The target is a bacterial DUF4143 domain-containing protein, and the binder is a nanobody (VHH). All structures and binding effects described here are computed predictions rather than laboratory measurements.

Target sequence: MERHDISHPKALTDCVDHSLVSSVSSGILTNTGHLLENLVFTALRRLCPDISYYRTRGGREVDFIVTLRGRSRMLVQACESLAEPQTRKREISALSEAMEEQGLTDGTIVTRNEDERLETPGGVINILPAWRFLLELPESAE

Starting nanobody: QVQLVESGGGLVQVGGSLRLSCVVSGSASDLNHVGWYRQAPGKRREMVADISEKGDTLYAGSVKGRFTISRDNAKKTSYLQMNNVKPEDTGVYYCRLGLVINYWGQGTQVTVSS

This is the structural model for those sequences.
């Protein structure tokens, strides 16, 4: 079930949509523009088999919402570059809105090479190059 | 496993100063990216300051110029120096370790009184 009820965080992990995971996996082979998204998905999949997308009440989407074992939920966007102003605004707005709805203090945008921290109404957004994101993840899931 | 313990909270008069400490312990843990957050009653937890592995800092606008975050890698400790405190600074202060994977301490209460 697609969940927007932030009063029950555990319920979202119980409503993981495996069809979304399959759809993202199928996208790996179709376009070089999806390489970053596939890299992020693969890294998260290694740690948590149940990965979902998140849709806000305003209809915005965040690529990944996951709960790693024993931790809070994470919201992760994958976006090769935030150099384009419209793209930057869209990605930040979607993530900030999702963070507010989920009651989270931060969220992550994984990029090819940008490194920036932003204070937003929803909390802090960490913009990280992919190599940094991968190093920050644990090496294995339990 | 990683453990974070905040200390140094307490009662402080408006305009006064207080220094908070966050000690990181546990196997295989190094002090990497450290953040300080606070939560006032009935409000969301908000970022106050953070400091990167390289020592780069970020401050919330409400505390900039009054608070200073620092780190001592040898002691695996981060400090939050709170100067010229205001009633709005009252809350539970938490430290956070990590950028993507976050570990939180249990928090230390700061109460600013007139």
């Amino acid at each position: 079930m697609e969940r927007h009820d932030i009063s029950h965080p555990k319920a979202l992990t119980d409503c993981v949509d495996h069809s979304l995971v399959s759809s993202v996996s199928s996208g790996i082979l179709t376009n070089t523009g999806h390489l970053l998204e596939n890299l992020v998905f693969t890294a998260l999949r290694r740690l948590c088999p149940d990965i979902s997308y998140y849709r806000t009440r305003g209809g915005r989407e965040v690529d990944f919402i996951v709960t790693l074992r024993g931790r809070s939920r994470m919201l992760v966007q994958a976006c090769e570059s935030l150099a384009e102003p419209q793209t930057r605004k869209r990605e930040i707005s979607a993530l900030s809105e999702a963070m507010e709805e989920q009651g989270l203090t931060d969220g992550t945008i994984v990029t090819r090479n940008e490194d920036e921290r932003l204070e937003t109404p929803g909390g802090v957004i960490n913009i990280l190059p992919a190599w940094r994101f991968l190093l920050e993840l644990p090496e294995s899931a339990e | 496993q990683v453990q974070l313990v905040e200390s140094g909270g307490g009662l402080v008069q408006v305009g006064g100063s207080l220094r908070l400490s966050c000690v990181v312990s546990g196997s295989a843990s190094d002090l990497n990216h450290v953040g300080w957050y606070r939560q006032a009653p009935g409000k969301r937890r908000e970022m106050v300051a953070d400091i990167s592995e390289k020592g780069d800092t970020l401050y919330a606008g409400s505390v900039k110029g009054r608070f200073t975050i620092s780190r001592d890698n040898a002691k695996k400790t981060s400090y939050l120096q709170m100067n010229n405190v205001k009633p709005e600074d009252t809350g539970v202060y938490y430290c956070r370790l990590g950028l993507v994977i976050n570990y939180w301490g249990q928090g230390t209460q700061v109460t600013v009184s007139s």

Residues are numbered sequentially along each chain, without an antibody numbering scheme. The target's site mixes hydrophobic residues (Leu68, Leu128, Phe133, Leu137, Pro138) with charged ones (Arg71, Asp106, Arg117, Glu136). The starting nanobody meets it mainly through CDR3, with support from CDR1, CDR2 and the framework.

## Variant 1

With tyrosine 59 to arginine and leucine 99 to phenylalanine, the binder is predicted to fall far below the starting design. Originally, CDR2's Tyr59 only grazes target Glu119, while CDR3's Leu99 lies against target Leu128 and makes a backbone hydrogen bond to Asn126. The variant has no reliable pose, so the cause is unclear.

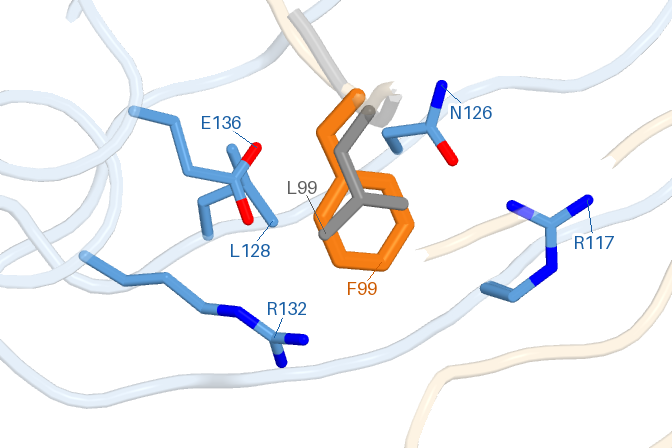
Leucine 99 to phenylalanine near target Asn126 and Leu128, with the old side chain gray, the new one orange and target residues blue. These views use one predicted model apiece and draw its polar contacts as dashes; only those that persist from model to model count as bonds in the text.

## Variant 2

This variant combines aspartate 50 to tyrosine, leucine 58 to threonine and arginine 96 to glutamine, and its predicted binding is much weaker than the starting design's. No dependable pose emerges. Neutral replacements cannot keep the salt bridges from CDR2's Asp50 to target Arg117 and from CDR3's Arg96 to target Asp106, a plausible cost. Binder Leu58 has little contact to lose.

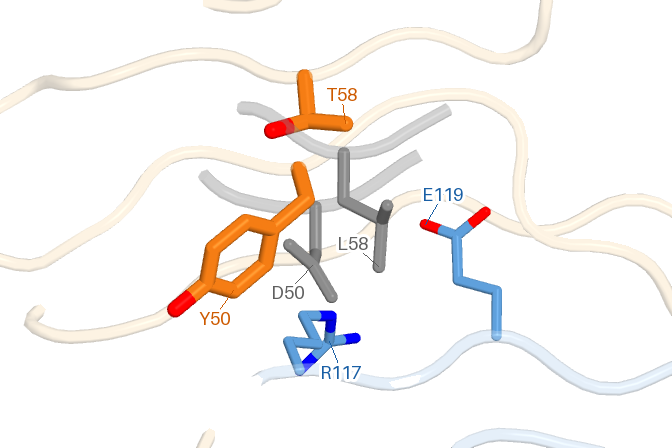
Aspartate 50 to tyrosine and leucine 58 to threonine, with target Arg117 and Glu119.

## Variant 3

Histidine 33 to phenylalanine, tyrosine 59 to asparagine, leucine 99 to arginine and isoleucine 101 to threonine leave predicted binding about the same. Binder positions 33 and 59 keep their contacts. Arg99 gains a salt bridge to target Asp115 and a backbone hydrogen bond to Glu136, but approaches the like charges of Arg117 and Arg132. CDR3's smaller Thr101 loses target Leu68. Gains and losses may cancel, and the starting design stays.

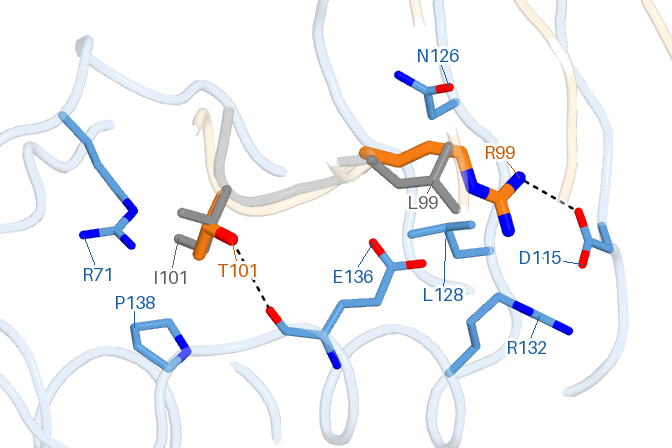
Leucine 99 to arginine and isoleucine 101 to threonine, with target Arg71, Asp115 and Arg132.

## Variant 4

Predicted affinity following leucine 58 to methionine, leucine 99 to lysine and isoleucine 101 to phenylalanine turns out far lower. The complex cannot be modelled with confidence. Binder Ile101 normally nestles among target Leu68, Arg71, Leu137 and Pro138, where an aromatic ring may be too bulky.

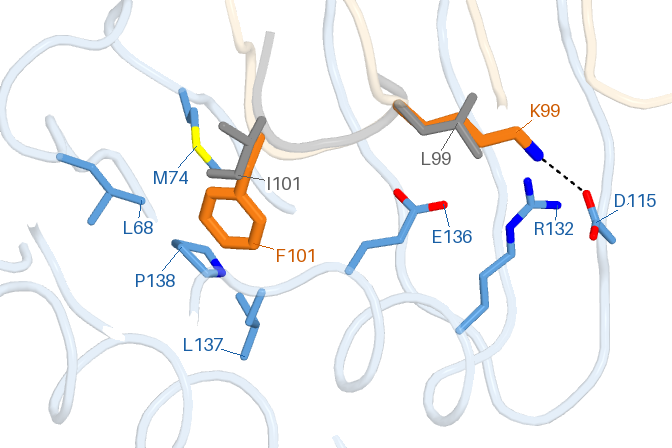
Isoleucine 101 to phenylalanine and leucine 99 to lysine, with target Leu68, Asp115 and Pro138.

## Variant 5

Aspartate 50 to glycine, leucine 99 to isoleucine and tyrosine 103 to tryptophan would seem to leave predicted affinity much lower. The pose is unresolved. Glycine cannot pair with target Arg117, and tryptophan lacks the hydroxyl of CDR3's Tyr103, which hydrogen-bonds to target Arg71. Either could matter.

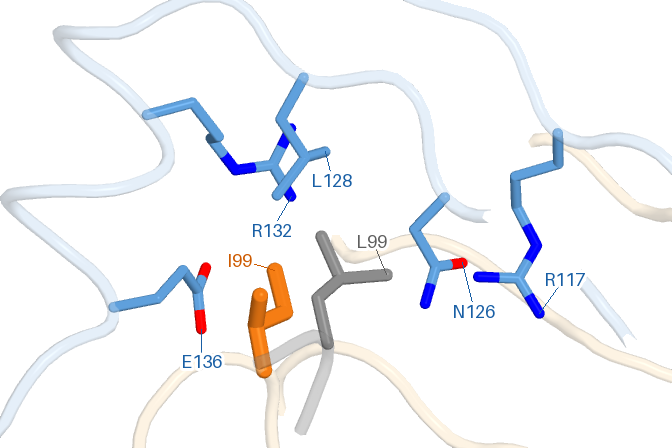
Leucine 99 to isoleucine, laid onto the earlier design's pose near target Asn126 and Leu128.

## Variant 6

In terms of predicted binding, leucine 58 to isoleucine, leucine 99 to glycine and isoleucine 101 to leucine make the binder inferior to the starting design. Again there is no trustworthy pose. Glycine leaves no side chain to cover target Leu128, and leucine's different branching may fit less well beside target Leu137 and Pro138.

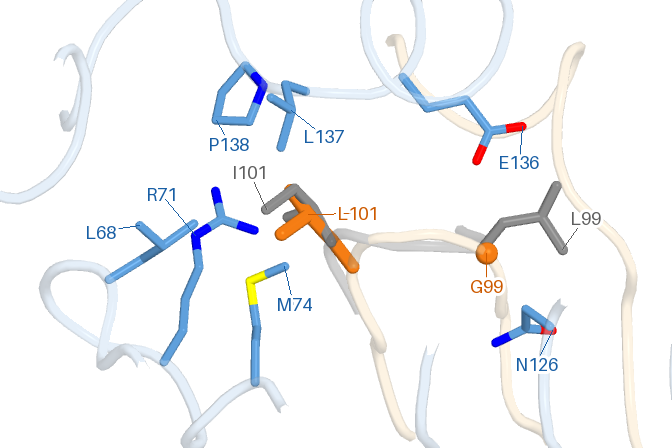
Isoleucine 101 to leucine and leucine 99 to glycine, with target Asn126, Leu137 and Pro138.

## Variant 7

With alanine 28 to isoleucine and asparagine 102 to histidine, the binder is predicted to outbind the starting design. CDR1 position 28 has no stable contact either way. In CDR3, Asn102 only brushes target Arg71 and Asp106, whereas His102 rests on Asp106. Framework Tyr37 gains a hydrogen bond to that aspartate, while binder Tyr103 loses its packing on target Arg71. Fuller engagement of Asp106 is the likely benefit, and both changes are carried forward.

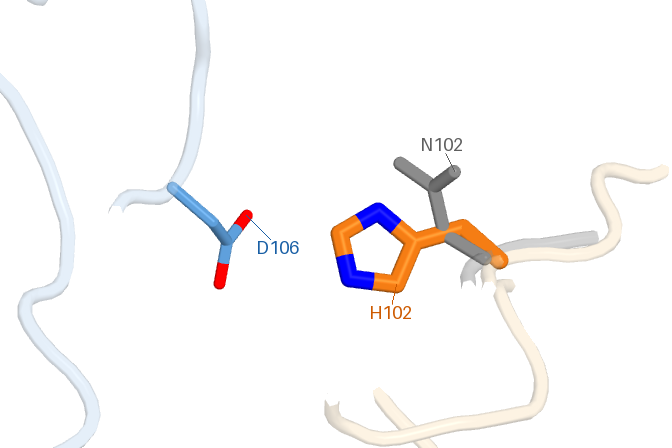
Asparagine 102 to histidine beside target Asp106.

## Variant 8

Here the changes are asparagine 32 to lysine, histidine 33 to threonine, lysine 54 to serine and isoleucine 101 to valine, and predicted binding is stronger than that of the best design so far. CDR1's Lys32 turns a marginal contact with target Glu136 into a hydrogen bond to its backbone, and binder Leu99 also engages Glu136. Val101 lies against target Leu68, Leu137 and Pro138.

Binder Thr33 gives up the histidine's packing on target Arg117, Ser54 makes no lasting contact, and Glu53 loses a salt bridge to target Arg132. The grip appears to shift toward Glu136, though no single change can be credited. All four are kept.

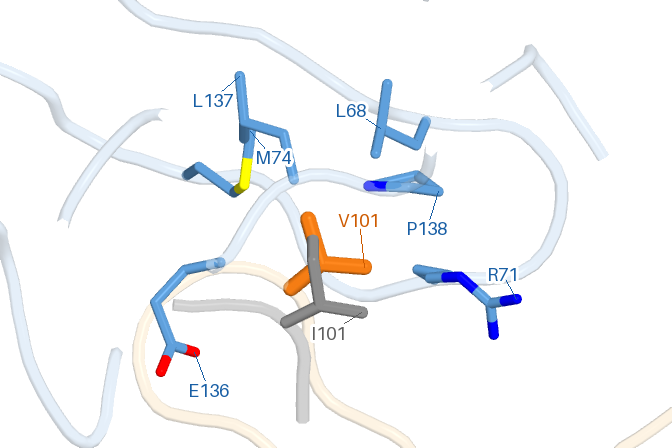
Isoleucine 101 to valine among target Leu68, Leu137 and Pro138.

## Variant 9

Threonine 33 to glutamate, glycine 98 to aspartate, leucine 99 to tyrosine and tyrosine 103 to aspartate make the binder bind far worse in the prediction. No credible pose is found. Binder Gly98 borders target Glu136 and Tyr103 now hydrogen-bonds to target Glu142, so the new aspartates may be repelled.

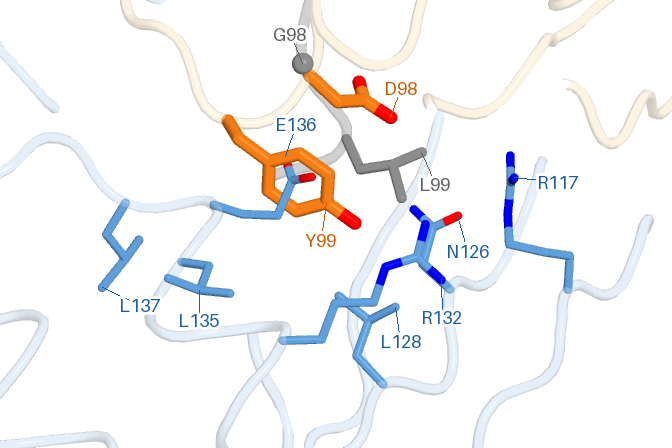
Leucine 99 to tyrosine and glycine 98 to aspartate, laid onto the earlier design's pose near target Leu128 and Glu136.

## Variant 10

Computed affinity after aspartate 50 to serine, tyrosine 59 to phenylalanine, leucine 99 to glycine and valine 100 to serine is much lower. The pose is uncertain, but the variant removes the charge paired with target Arg117 and two hydrophobic CDR3 side chains, from Leu99 against target Glu136 and Val100 against target Phe133. These losses probably compound.

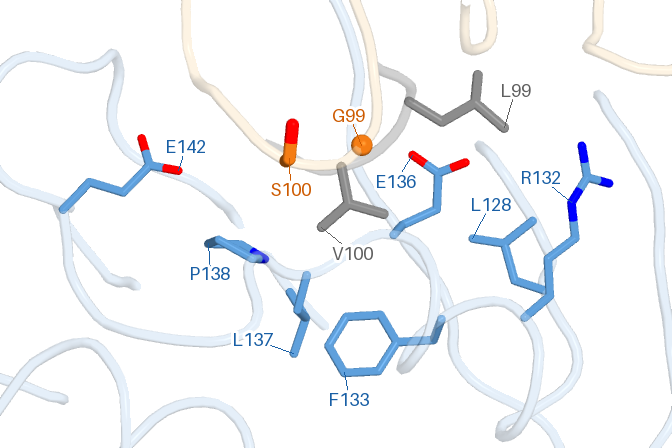
Leucine 99 to glycine and valine 100 to serine, laid onto the earlier design's pose near target Phe133 and Glu136.

## Variant 11

Serine 29 to phenylalanine, aspartate 30 to serine, lysine 32 to arginine and leucine 58 to asparagine appear to lower predicted affinity. Binder positions 29 and 30 stay free of stable contacts, and position 58 still touches target Arg117. Arg32 hydrogen-bonds to the target backbone at Leu135 instead of Glu136. Binder Tyr37 leaves target Thr105, but salt bridges form elsewhere, so the contacts do not clearly explain the decline.

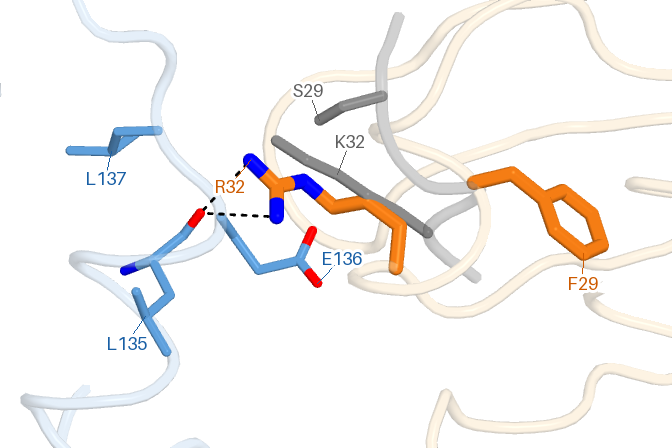
Lysine 32 to arginine and serine 29 to phenylalanine, with target Leu135 and Glu136.

## Variant 12

Serine 52 to alanine, leucine 99 to phenylalanine and tyrosine 103 to arginine make the binder far inferior in modelled binding to the best design so far. Its placement is unreliable. CDR2's Ser52 scarcely reaches the target, but Arg103 would put a positive charge where tyrosine lies on target Arg71. Phenylalanine at binder position 99 may also fit poorly.

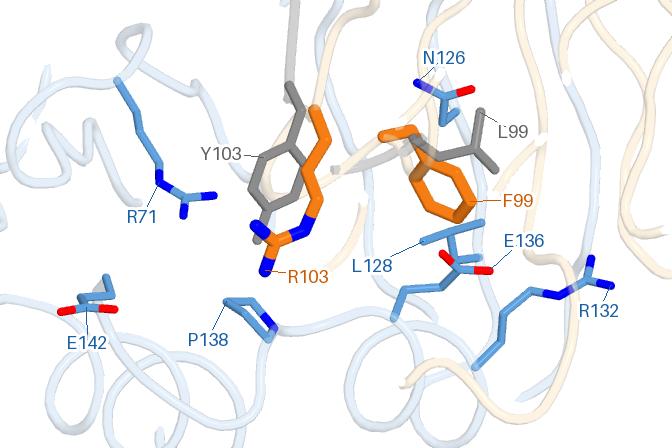
Leucine 99 to phenylalanine and tyrosine 103 to arginine, with target Arg71, Glu136 and Glu142.

## Variant 13

With lysine 32 to threonine, leucine 58 to aspartate and leucine 99 to isoleucine, the binder is expected to underperform the best design so far by a wide margin. No convincing pose results. Threonine may be too short to reach the backbone of target Glu136, and both leucines supply packing, Leu58 on target Arg117 and Leu99 on Glu136.

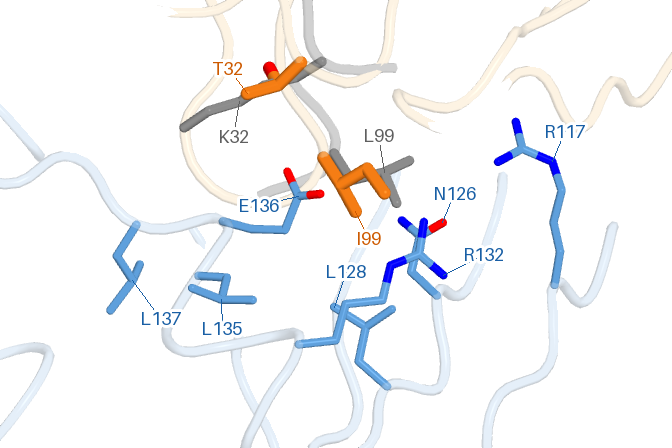
Leucine 99 to isoleucine and lysine 32 to threonine, with target Arg117 and Glu136.

## Variant 14

This variant carries serine 29 to phenylalanine, serine 52 to asparagine and glutamate 53 to serine, and its predicted binding is stronger than that of the best design so far. CDR2's Ser53 hydrogen-bonds to target Arg132, where the glutamate had no stable partner. Binder Asn52 only skims that arginine, and Phe29 makes no steady contact.

In CDR1, Thr33 gains hydrogen bonds to target Glu136 and Ile28 settles on target Glu139, while framework contacts with target Thr105 and Val124 lapse. Closer engagement of the loops seems to outweigh that loss. All three changes are carried forward.

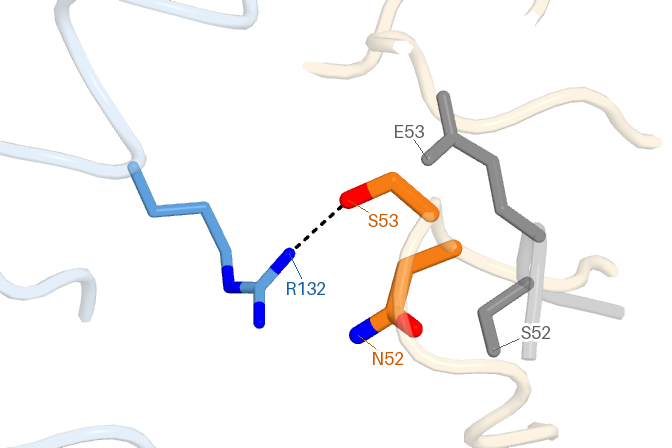
Serine 52 to asparagine and glutamate 53 to serine beside target Arg132.

## Variant 15

Lysine 32 to leucine and asparagine 52 to aspartate worsen predicted binding. Binder Lys32 by now forms a salt bridge with target Glu139, which leucine cannot. Binder Ile28 also loses Glu139, and Thr33 its hydrogen bonds to target Glu136. Asp52 gains a salt bridge to target Arg132 and the framework contacts return, apparently without making up for the loosened CDR1.

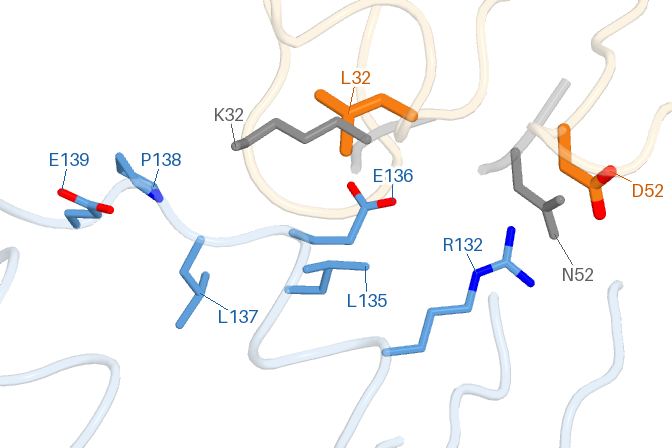
Lysine 32 to leucine and asparagine 52 to aspartate, with target Arg132, Glu136 and Glu139.

## Variant 16

Predicted affinity following serine 54 to arginine and arginine 96 to histidine turns out far lower. CDR2's Ser54 hydrogen-bonds to target Arg132, whereas Arg54 confronts it with a like charge. Binder His96 loses the salt bridge to target Asp106, and Leu99 slips off target Arg117 and Leu128. New hydrogen bonds elsewhere do not seem to offset the poorer charge matching.

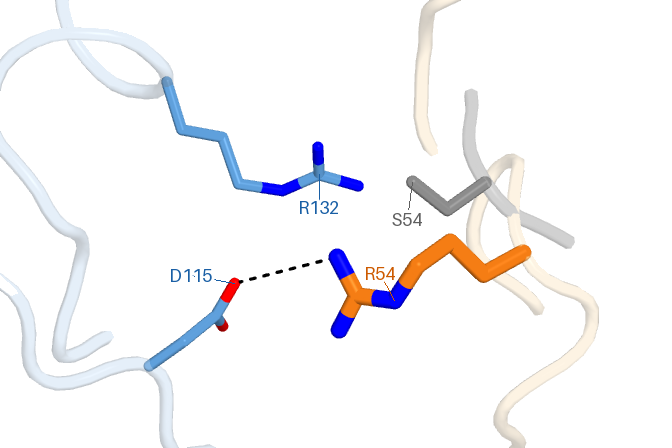
Serine 54 to arginine near target Asp115 and Arg132.

## Variant 17

Lysine 32 to asparagine and histidine 102 to aspartate would seem to leave computed affinity much lower. Binder Asn32 loses the salt bridge to target Glu139 and hardly reaches Glu136. Asp102 keeps a backbone hydrogen bond to target Arg71 but no longer rests on Asp106, plausibly because the two carboxylates repel.

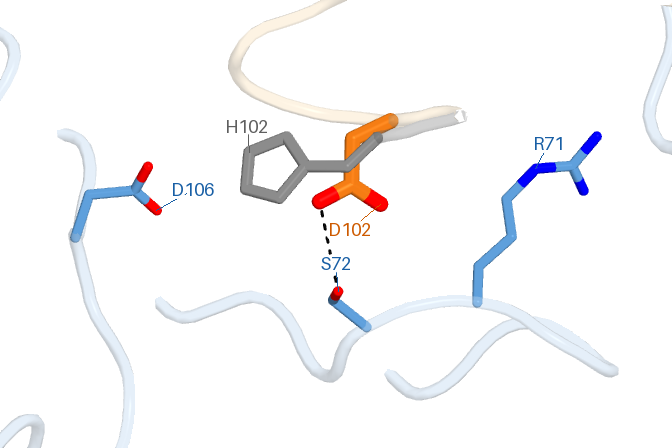
Histidine 102 to aspartate near target Arg71 and Asp106.

## Variant 18

In terms of predicted binding, isoleucine 28 to histidine, leucine 99 to histidine and valine 101 to leucine make the binder far inferior to the best design so far. His28 adds a hydrogen bond to target Glu139, and His99 bonds to target Asn126 and Glu136 but leaves Arg117. Leu101 reaches target Leu47 and Val66 while losing Arg71. Binder His102 loses both target Arg71 and Asp106, suggesting that the changes displace CDR3.

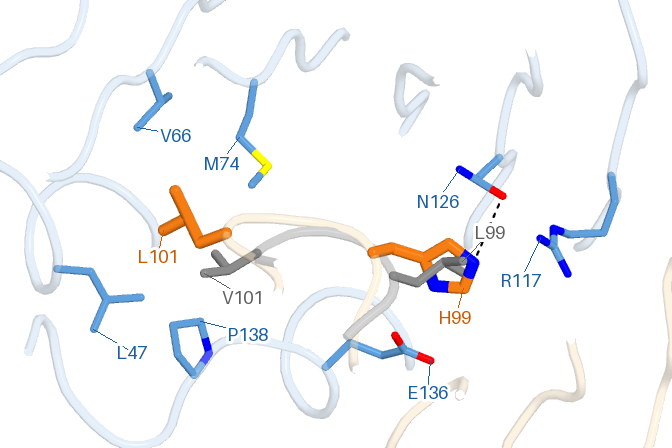
Leucine 99 to histidine and valine 101 to leucine, with target Leu47, Val66, Asn126 and Glu136.

## The resulting design

The best design overall is variant 14, which also carries the changes of variants 7 and 8. It is predicted to bind far better than the starting nanobody, with a confidently modelled interface.

Final sequence: QVQLVESGGGLVQVGGSLRLSCVVSGSIFDLKTVGWYRQAPGKRREMVADINSSGDTLYAGSVKGRFTISRDNAKKTSYLQMNNVKPEDTGVYYCRLGLVVHYWGQGTQVTVSS

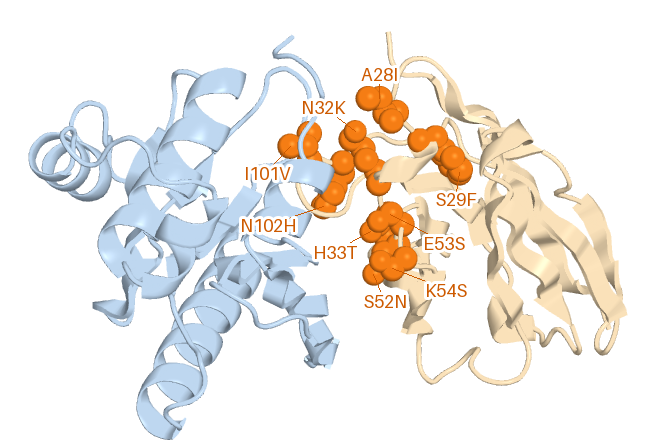
The final complex, with the target pale blue, the binder pale orange and side chains that differ from the start as orange spheres.

## What the target favors

Because changes came in groups, individual preferences are inferences. The predictions favor an aliphatic CDR3 core: Leu99 across target Arg117, Asn126, Leu128 and Glu136, Val100 on Phe133, and compact Val101 among Leu68, Met74 and Pro138. Of the replacements at binder position 99, only arginine appears in a variant that holds level.

Around this core, the predictions favor complementary charges, with binder Asp50 facing target Arg117, Arg96 facing Asp106 and Lys32 facing Glu139. Binder His102 and Tyr103 suit target Asp106 and Arg71, respectively. Small hydroxyl side chains complete the interface: binder Thr33 at target Glu136, and Ser53 and Ser54 at Arg132.

The predictions argue against breaking those salt bridges, putting leucine or phenylalanine at binder position 101, and placing a positive charge at 54 or a negative one at 102.